Designing an antibody against a Providencia tetratricopeptide repeat protein

How does an antibody cover a surface that is both acidic and aromatic? At this site on a tetratricopeptide repeat protein from Providencia, glutamates and aspartates lie among tyrosines and phenylalanines. Carboxylates are costly to take out of water unless given polar partners, whereas rings offer broad faces for close packing.

Target sequence: MAQFYLAEMYFEGKGVSKNYSRAIEWYIKSANQGYADAQLELGYLYYYGDVIKQDKDKASELFKKACLNGIEDYDELCAEWR

Starting antibody Fv: VH: QVQLQESGAEVMKPGASVKISCKATGYNITSSPIEWVKQRPGHGLEWIGEIIPANGDTYYNEKFKGKATFTADTSSNTAYMQLSSLTSEDSAVYYCARKLRGVLYWGQGTTLTVSS VL: DIELTQSPATLSVTPGDSVSLSCRASQSIVYKLHWYQQKSHESPRLLIKYASFLASGIPSRFSGSGSGTDFTLSINSVETEDFGMYFCQQSDLFTTTFGGGTKLEIK

Predicted complex (target, then binder):
Amino acid sequence: MAQFYLAEMYFEGKGVSKNYSRAIEWYIKSANQGYADAQLELGYLYYYGDVIKQDKDKASELFKKACLNGIEDYDELCAEWR
Amino acid sequence: QVQLQESGAEVMKPGASVKISCKATGYNITSSPIEWVKQRPGHGLEWIGEIIPANGDTYYNEKFKGKATFTADTSSNTAYMQLSSLTSEDSAVYYCARKLRGVLYWGQGTTLTVSS
Amino acid sequence: DIELTQSPATLSVTPGDSVSLSCRASQSIVYKLHWYQQKSHESPRLLIKYASFLASGIPSRFSGSGSGTDFTLSINSVETEDFGMYFCQQSDLFTTTFGGGTKLEIK
Repeated sequence: MAQFYLAEMYFEGKGVSKNYSRAIEWYIKSANQGYADAQLELGYLYYYGDVIKQDKDKASELFKKACLNGIEDYDELCAEWR
Repeated sequence: QVQLQESGAEVMKPGASVKISCKATGYNITSSPIEWVKQRPGHGLEWIGEIIPANGDTYYNEKFKGKATFTADTSSNTAYMQLSSLTSEDSAVYYCARKLRGVLYWGQGTTLTVSS
Repeated sequence: DIELTQSPATLSVTPGDSVSLSCRASQSIVYKLHWYQQKSHESPRLLIKYASFLASGIPSRFSGSGSGTDFTLSINSVETEDFGMYFCQQSDLFTTTFGGGTKLEIK
């Protein structure tokens, strides 16, 4: 949770200078601890490829992890694993 | 069944204060921010601000500082917005919404009519 | 502050037409743009989250596209229940911004 909040701050430049690389480092740390919101956000980052190289297989893997860790309000995304 | 239920419609006189409630069911309000939004005909959706019920932190649109005050009662799973010194410009529909990962999930709205 | 500009303000169509609604952000919001429908006397209803991901229960005739600053909501073959207001929205950690809306009305 704290790592996810820190990632969001770097991603948006709130209280710190905007820094996508640092944001991604903190998202990864949070996702590796099983935090579903971080797994989802990393999934979007890999899905769109705006600030990291697009990798839709990685995105799908991260979306699956988020679903298995109980992400809310993504029933359409999570249908095949629930 | 995540749901936000707002208090009923209000008719108020200028100069009064009103407190609108937003009761959450199906989840704990400490898990995400509650947003407050004003809608008048012809003015679209105006963000009033948000409260983080977990710690009570509030963030207000500058336009509404001094007009709106947010509180939350975690034991009743309910957020509140108080509007002070009402004028006819405060007549609007007021929404609360859960902000979950940046996405809004809306209550049904509370209509406020301020008339002399 | 991020501004969201929707165009057109009003779009008059006949049921069966296909339409596109535009939302432009004043600076990049990457993919973090969400779309809502609001019918008369109702609260906003989530249509699309994160630019292109359809919300639960939303018909497949709705779709979203775009990233960065330019976003589009598309409705393939408008149905009579689709008439109403459409808003785009973004949030950061502490603030939320709405577009001015597009009214979809029957011609």

All structures and binding outcomes here were estimated by computation, and none was measured. Numbering is sequential along each chain rather than by an antibody scheme. Antibody residues are labelled heavy or light, and unlabelled residues belong to the target. Each variant was built on, and compared with, the current lead, initially the starting Fv.

(1) Heavy R101Y with light D92V ranked lower. In CDR-H3, tyrosine kept the arginine's contacts with Leu40, Ile71 and the Glu72 backbone, but could not reproduce its salt bridge to Asp37. In CDR-L3, valine gave up the aspartate's salt bridge to Lys14. Either loss of charge pairing may have contributed, and the starting design stayed.

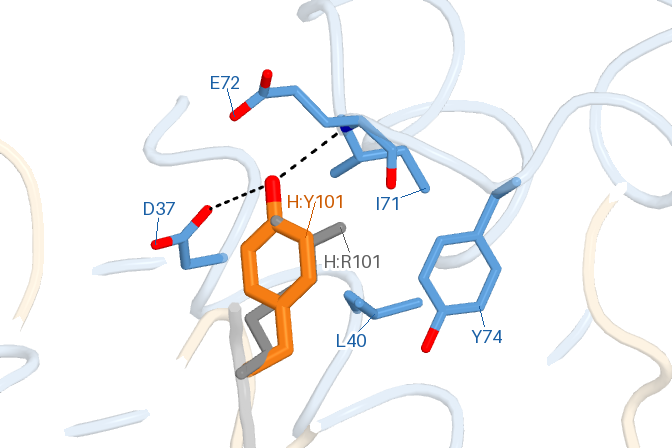
Heavy R101Y beside Asp37, Leu40 and Glu72, with the old side chain gray, the new one orange and target residues blue. These views use one predicted model apiece and draw its polar contacts as dashes; the text follows the consensus of the predictions, so the two can differ.

(2) Light Y31L/D92Y was far less likely to bind, by the model. Light Tyr31, in CDR-L1, had hydrogen-bonded to Glu41 and rested against Tyr44, Leu45 and Tyr48. Leucine lacks both ring and hydroxyl, while tyrosine at light 92 lacks the charge that paired with Lys14. The variant could not be placed reliably, so its contacts were unknown.

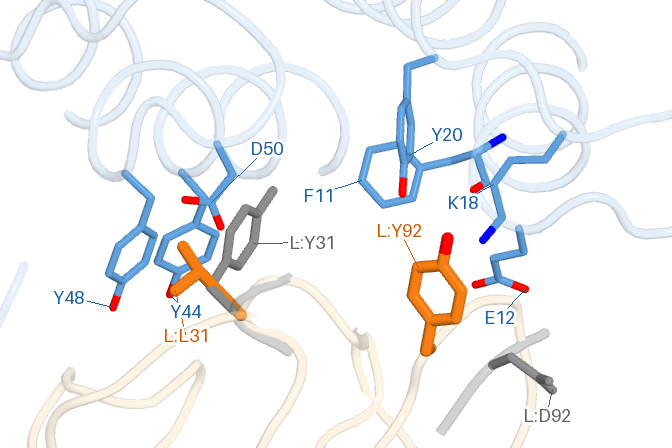
Light Y31L/D92Y laid onto the earlier pose, near Glu12, Tyr20, Tyr44 and Tyr48.

(3) Light S56P/F94Y left predicted binding essentially unchanged. Proline in CDR-L2 settled against Glu76, which serine had only grazed, and tyrosine in CDR-L3 met Lys14 as phenylalanine had. Both positions seemed tolerant of these edits, but neither edit was kept.

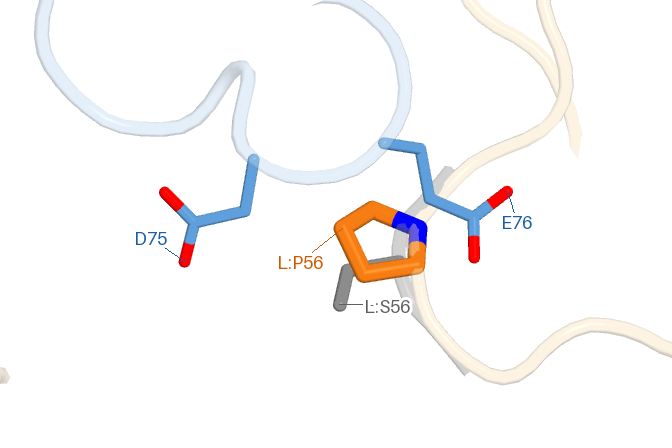
Light S56P beside Asp75 and Glu76.

(4) Predicted affinity was much lower for light S52V/F53Y/L93I. In CDR-L2, valine lost the serine's hydrogen bonds to Tyr48. Light Phe53 had nestled among Tyr44, Tyr47, Tyr48 and Phe63, whereas tyrosine reached only Tyr44 and Leu77, perhaps because its hydroxyl fitted that cluster poorly. Isoleucine in CDR-L3 retained the leucine's contacts except Lys14, so the larger disruption lay in CDR-L2.

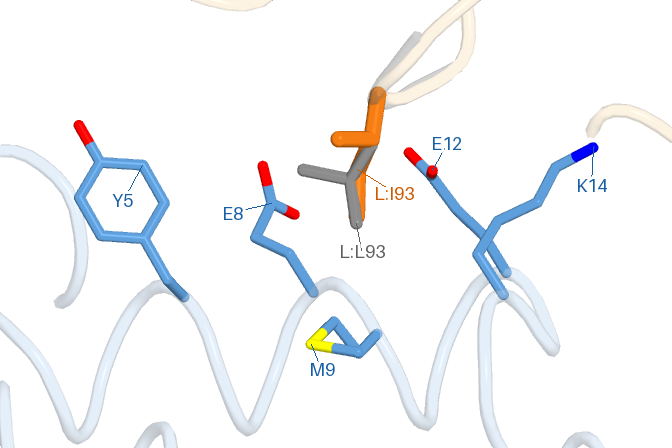
Light L93I among Glu8, Met9, Glu12 and Lys14.

(5) Heavy R101L with light Y50W was expected to hurt. Leucine touched Phe4, Asp37 and Leu40 but offered nothing polar to Asp37 or the Glu72 backbone. Tryptophan in CDR-L2 kept the tyrosine's contacts and added Glu41, although light Phe53 slipped away from Phe63. The new packing apparently did not repay these losses.

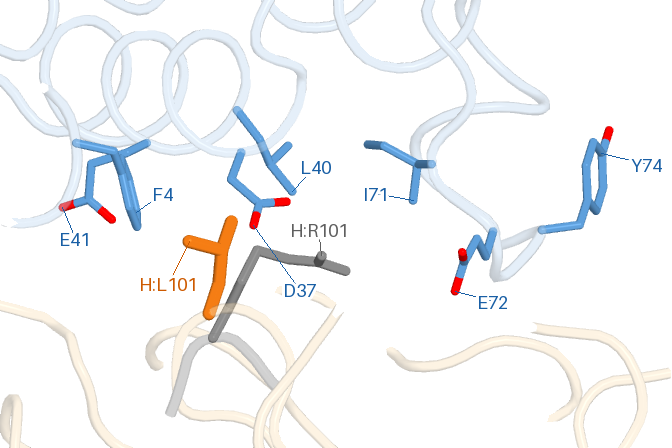
Heavy R101L near Phe4, Asp37, Leu40 and Glu72.

(6) Heavy L100V with light F94T ranked about level with the current lead, which stayed in place. The shorter valine in CDR-H3 largely withdrew from Glu72 and Asp73, and threonine only brushed Lys14. Those contacts, between nonpolar side chains and charged residues, were probably worth little.

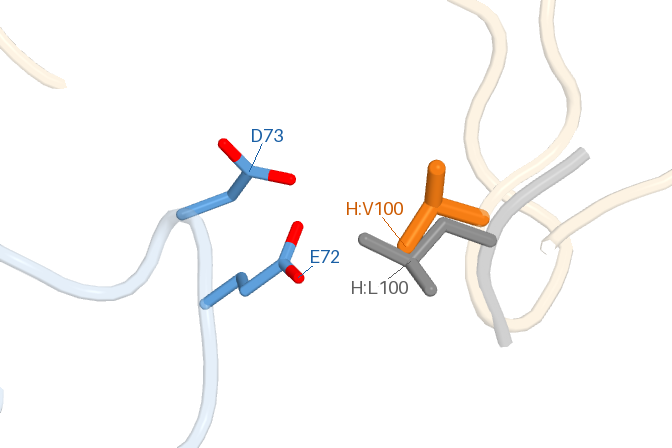
Heavy L100V beside Glu72 and Asp73.

(7) With light K32L/L93M, predicted binding was sharply reduced. Light Lys32, in CDR-L1, had formed salt bridges with Glu8 and Glu41 while lying against Phe11. Light Leu93 had fitted against Glu8, Met9, Glu12 and Lys14. No dependable complex emerged. Leaving glutamates without their positive partner was a plausible cause, though the methionine could not be cleared.

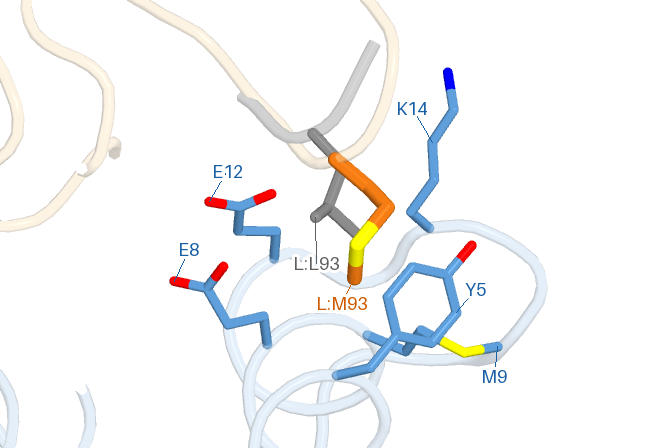
Light L93M near Glu8, Met9 and Glu12.

(8) Heavy V103I with light K32R ranked higher and became the current lead. Arginine preserved the lysine's contacts, then added a salt bridge to Glu12 and a hydrogen bond to the target's Tyr27. Its broad guanidinium group can donate hydrogen bonds in several directions, which suits clustered carboxylates. The CDR-H3 isoleucine scarcely reached Tyr74, making arginine the likelier contributor, although neither edit was tested alone. Elsewhere, light Lys49 gained a salt bridge to Glu76.

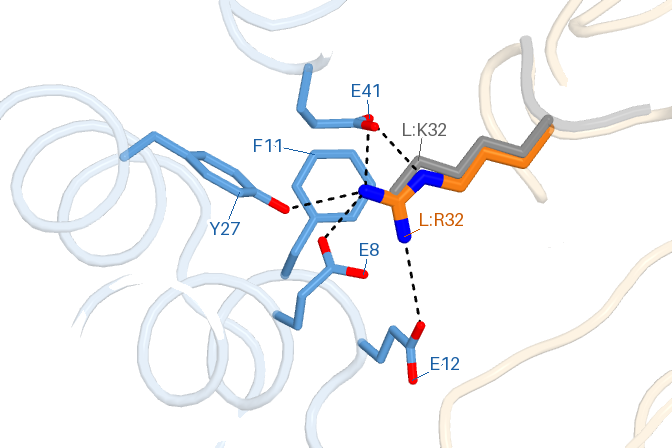
Light K32R among Glu8, Phe11, Glu12, Tyr27 and Glu41 of the target.

(9) Light R32W/Y50M ranked far lower, and the model found no convincing way to dock it. Tryptophan put a bulky, uncharged ring where arginine had paired with the glutamates. Methionine removed the ring that light Tyr50 had laid against Tyr44. As in variant 7, a large drop accompanied loss of the positive charge at light 32.

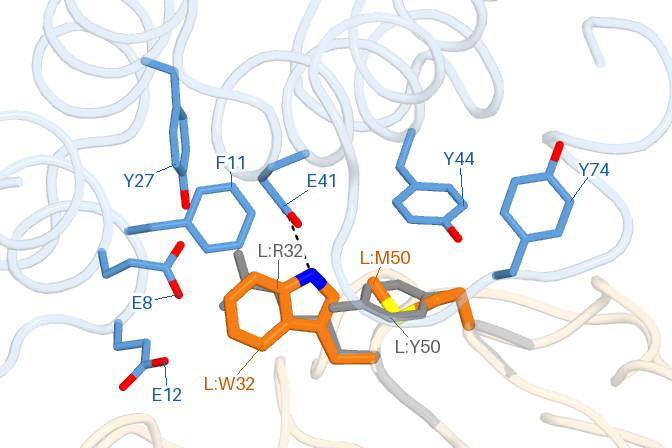
Light R32W/Y50M near Glu8, Glu12, Glu41 and Tyr44.

(10) Predicted affinity was lower with heavy R101D and light Y50F. Aspartate surrendered the salt bridge to Asp37 and brought negative charge close to Glu41, while light Lys49 lost its hold on Asp73 and Tyr74. Phenylalanine kept the tyrosine's contacts with Tyr44 and Tyr48, so the charge reversal seemed the likelier problem.

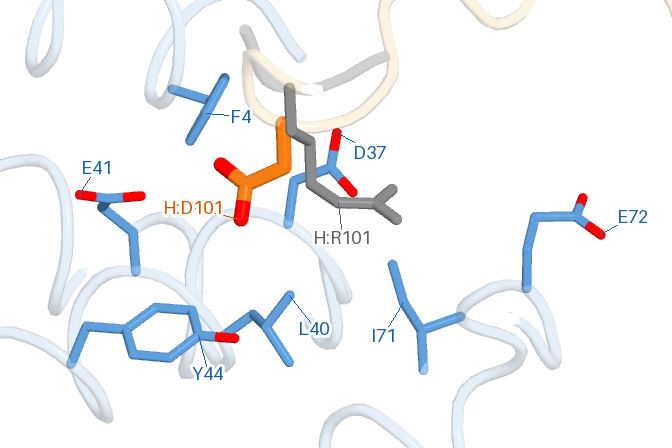
Heavy R101D near Asp37, Glu41 and Glu72.

(11) The model judged light K49I/F53Y/D92H much less likely to bind. Light Lys49, a framework residue, had engaged the Asp73 backbone, Tyr74 and Glu76, and isoleucine could supply neither its charge nor its side-chain hydrogen bond. The variant also added a hydroxyl at light 53 and removed the acidic partner of Lys14. Its placement was too uncertain to show which mattered most.

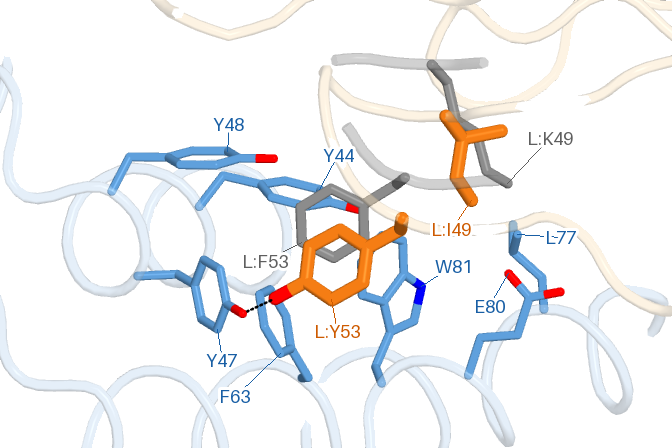
Light F53Y/K49I near Tyr44, Tyr47, Tyr48 and Phe63.

(12) Predicted binding was improved by heavy R101N with light L33I, and both edits were carried forward. Asparagine replaced the salt bridge to Asp37 with a hydrogen bond and touched Leu40 and Tyr74. A compact, neutral donor could apparently serve here without a positive charge. The CDR-L1 isoleucine, like the leucine before it, made no lasting target contact, but may have adjusted its loop. Light Val30 gained Tyr20, and light Tyr50 reached Glu41 as light Tyr31 lost its hydrogen bond there.

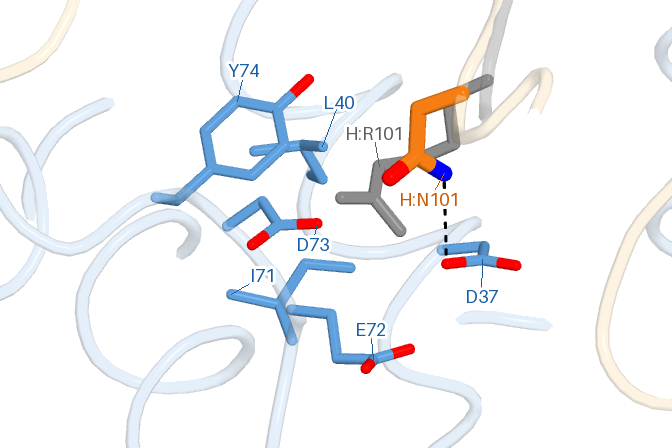
Heavy R101N beside Asp37, Leu40 and Tyr74.

(13) Heavy Y27R with light S52D was expected to hurt considerably. The new CDR-H1 arginine paired with Glu72, where tyrosine had made no stable contact, but heavy Arg98 lost that same partner. Aspartate kept the serine's hydrogen bonds to Tyr48. Adding a carboxylate beside an acidic target may have been costly, though the contacts did not explain so large a drop.

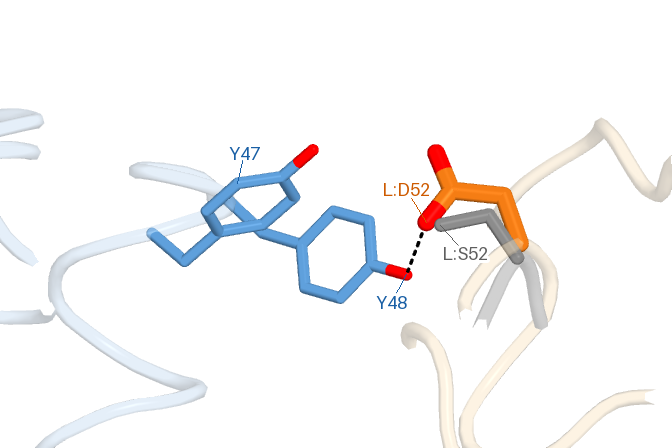
Light S52D beside Tyr47 and Tyr48.

(14) Light Y31I/S52R/F94Y ranked much lower. Isoleucine still met Tyr44 and Tyr48 but missed Leu45, and arginine kept the backbone hydrogen bond to Tyr48 without the serine's side-chain bond. Heavy Arg98 also parted from Glu72. Light Tyr94 stayed against Lys14 and had been tolerated in variant 3, which pointed toward the other edits.

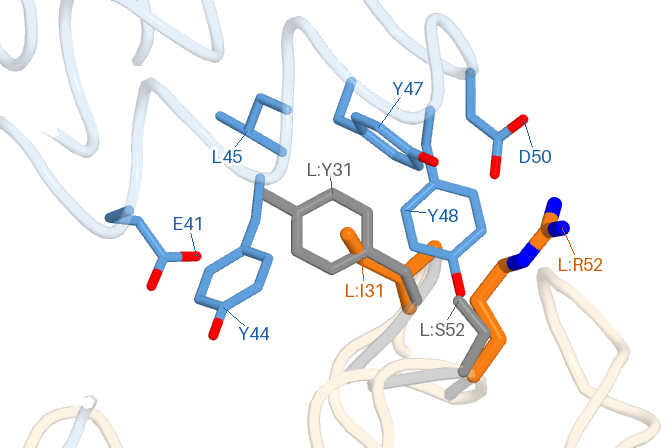
Light Y31I/S52R near Tyr44, Leu45 and Tyr48.

(15) For heavy N101Y with light F53Y, predicted affinity was far lower. Heavy Tyr101 gained Ile71 and a hydrogen bond to the Glu72 backbone, but lost the bond to Asp37. Light Tyr53 left the aromatic cluster altogether for Tyr74 and the Leu77 backbone, and light Ser52 lost its backbone bond to Tyr48. This echoed variant 4, suggesting that the cluster did not readily accept a hydroxyl.

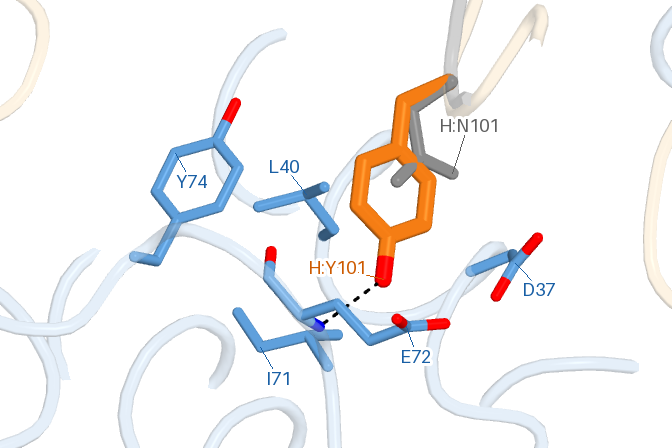
Heavy N101Y among Asp37, Leu40, Ile71, Glu72 and Tyr74.

(16) Heavy N101D/Y105F with light V30T reduced predicted binding. Aspartate is nearly asparagine's shape, but it exchanged a hydrogen bond to Asp37 for likely repulsion from Asp37 and Glu41. In CDR-H3, phenylalanine moved from the tyrosine's place at Asp73 to Glu76 and Leu77. In CDR-L1, threonine kept Phe11 but lost the valine's contacts with Tyr20 and Asp50. Any of these could have contributed.

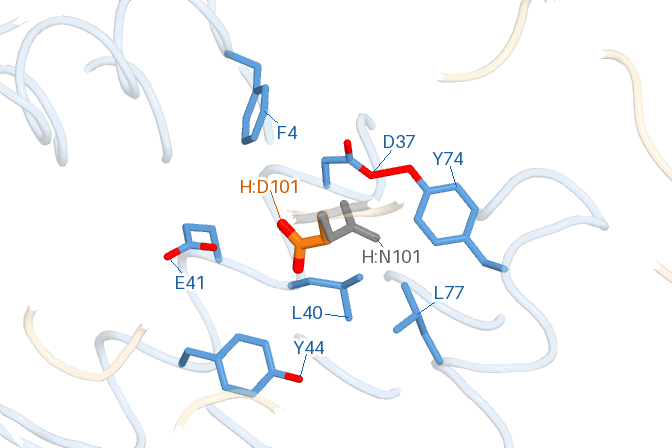
Heavy N101D near Asp37, Leu40 and Glu41.

(17) Light D92E/F94Y/T95S, all in CDR-L3, ranked higher and became the current lead. Glutamate kept the aspartate's salt bridge to Lys14 and remained near the like charge of Glu12. Light Tyr94 drifted off Lys14, and light 95 stayed out of steady contact. These local contacts did not explain the gain. A subtle repositioning may have helped, since heavy Tyr105 gained a hydrogen bond and light Lys49 a salt bridge, both to Asp73, but those had also appeared in variant 3 without benefit.

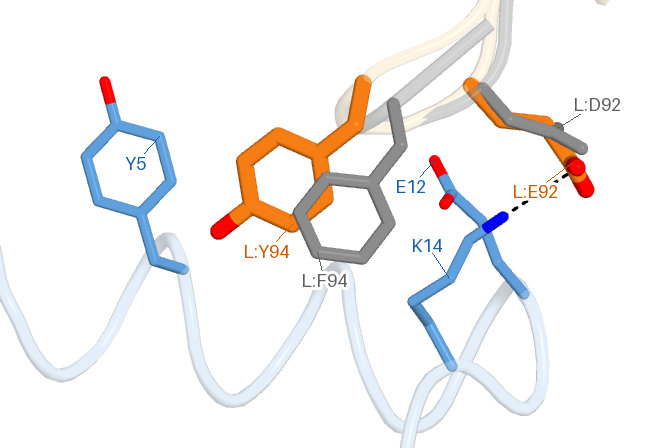
Light D92E/F94Y near Tyr5, Glu12 and Lys14.

(18) Predicted binding was greatly reduced by light Y31A/L54F/E92F. Alanine retained only Tyr48 of the tyrosine's partners. Phenylalanine at light 54, in CDR-L2, leaned on Glu76, which leucine had skimmed, while light Phe92 left Lys14 for Phe11, Lys18 and Tyr20. The antibody shifted on the target, and heavy Asn101 lost Asp37 and Leu40. The new ring contacts apparently could not replace the old anchors.

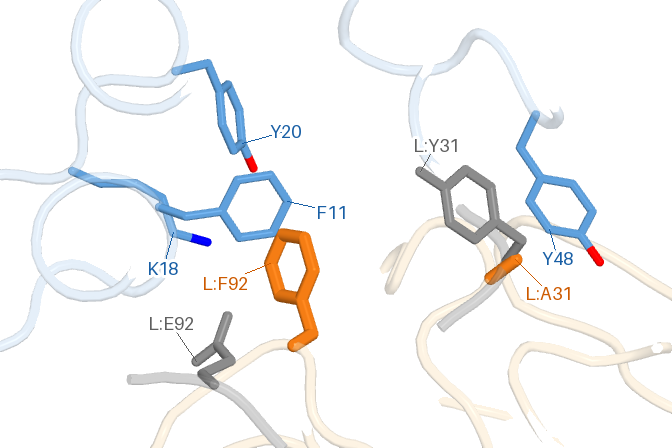
Light E92F/Y31A near Phe11, Lys18, Tyr20 and Tyr48, with the old binder laid onto the new pose.

Variant 17 was the best design overall, ranking far above the start with a confidently predicted interface. It carried heavy R101N/V103I and light K32R/L33I/D92E/F94Y/T95S.

Final antibody Fv: VH: QVQLQESGAEVMKPGASVKISCKATGYNITSSPIEWVKQRPGHGLEWIGEIIPANGDTYYNEKFKGKATFTADTSSNTAYMQLSSLTSEDSAVYYCARKLNGILYWGQGTTLTVSS VL: DIELTQSPATLSVTPGDSVSLSCRASQSIVYRIHWYQQKSHESPRLLIKYASFLASGIPSRFSGSGSGTDFTLSINSVETEDFGMYFCQQSELYSTTFGGGTKLEIK

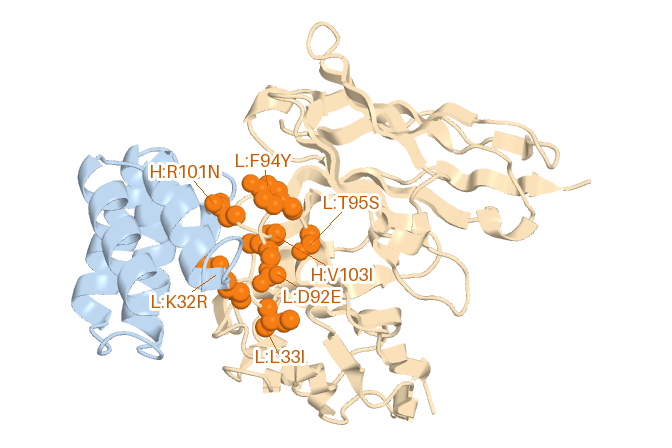
The whole final complex, with the target pale blue, the binder pale orange and side chains that differ from the start as orange spheres.

Because edits always came in groups, the preferences at single positions remain inferences. For the acidic patches, the predictions favored positive or hydrogen-bonding partners: arginine at light 32 for Glu8, Glu12 and Glu41, lysine at light 49 for Asp73 and Glu76, and asparagine at heavy 101 for Asp37. Heavy Arg98 and Tyr105 completed the contacts with Glu72 and Asp73. Lys14 called for the opposite charge, an acid at light 92.

For the aromatic patch around Tyr44 and Tyr48, the predictions favored tyrosine at light 31 and 50, a small hydrogen-bonding serine at light 52, and phenylalanine at light 53, reaching Tyr47 and Phe63. Light Val30 and Leu93 supplied nonpolar contact around Phe11 and Met9, while heavy 100 and light 56 and 94 appeared more forgiving.

The changes to avoid, by these predictions, were a nonpolar side chain at light 32, an acid or a large hydrophobic residue at heavy 101, loss of the ring at light 31, replacement of the serine at light 52 or the acid at light 92, and an added hydroxyl at light 53.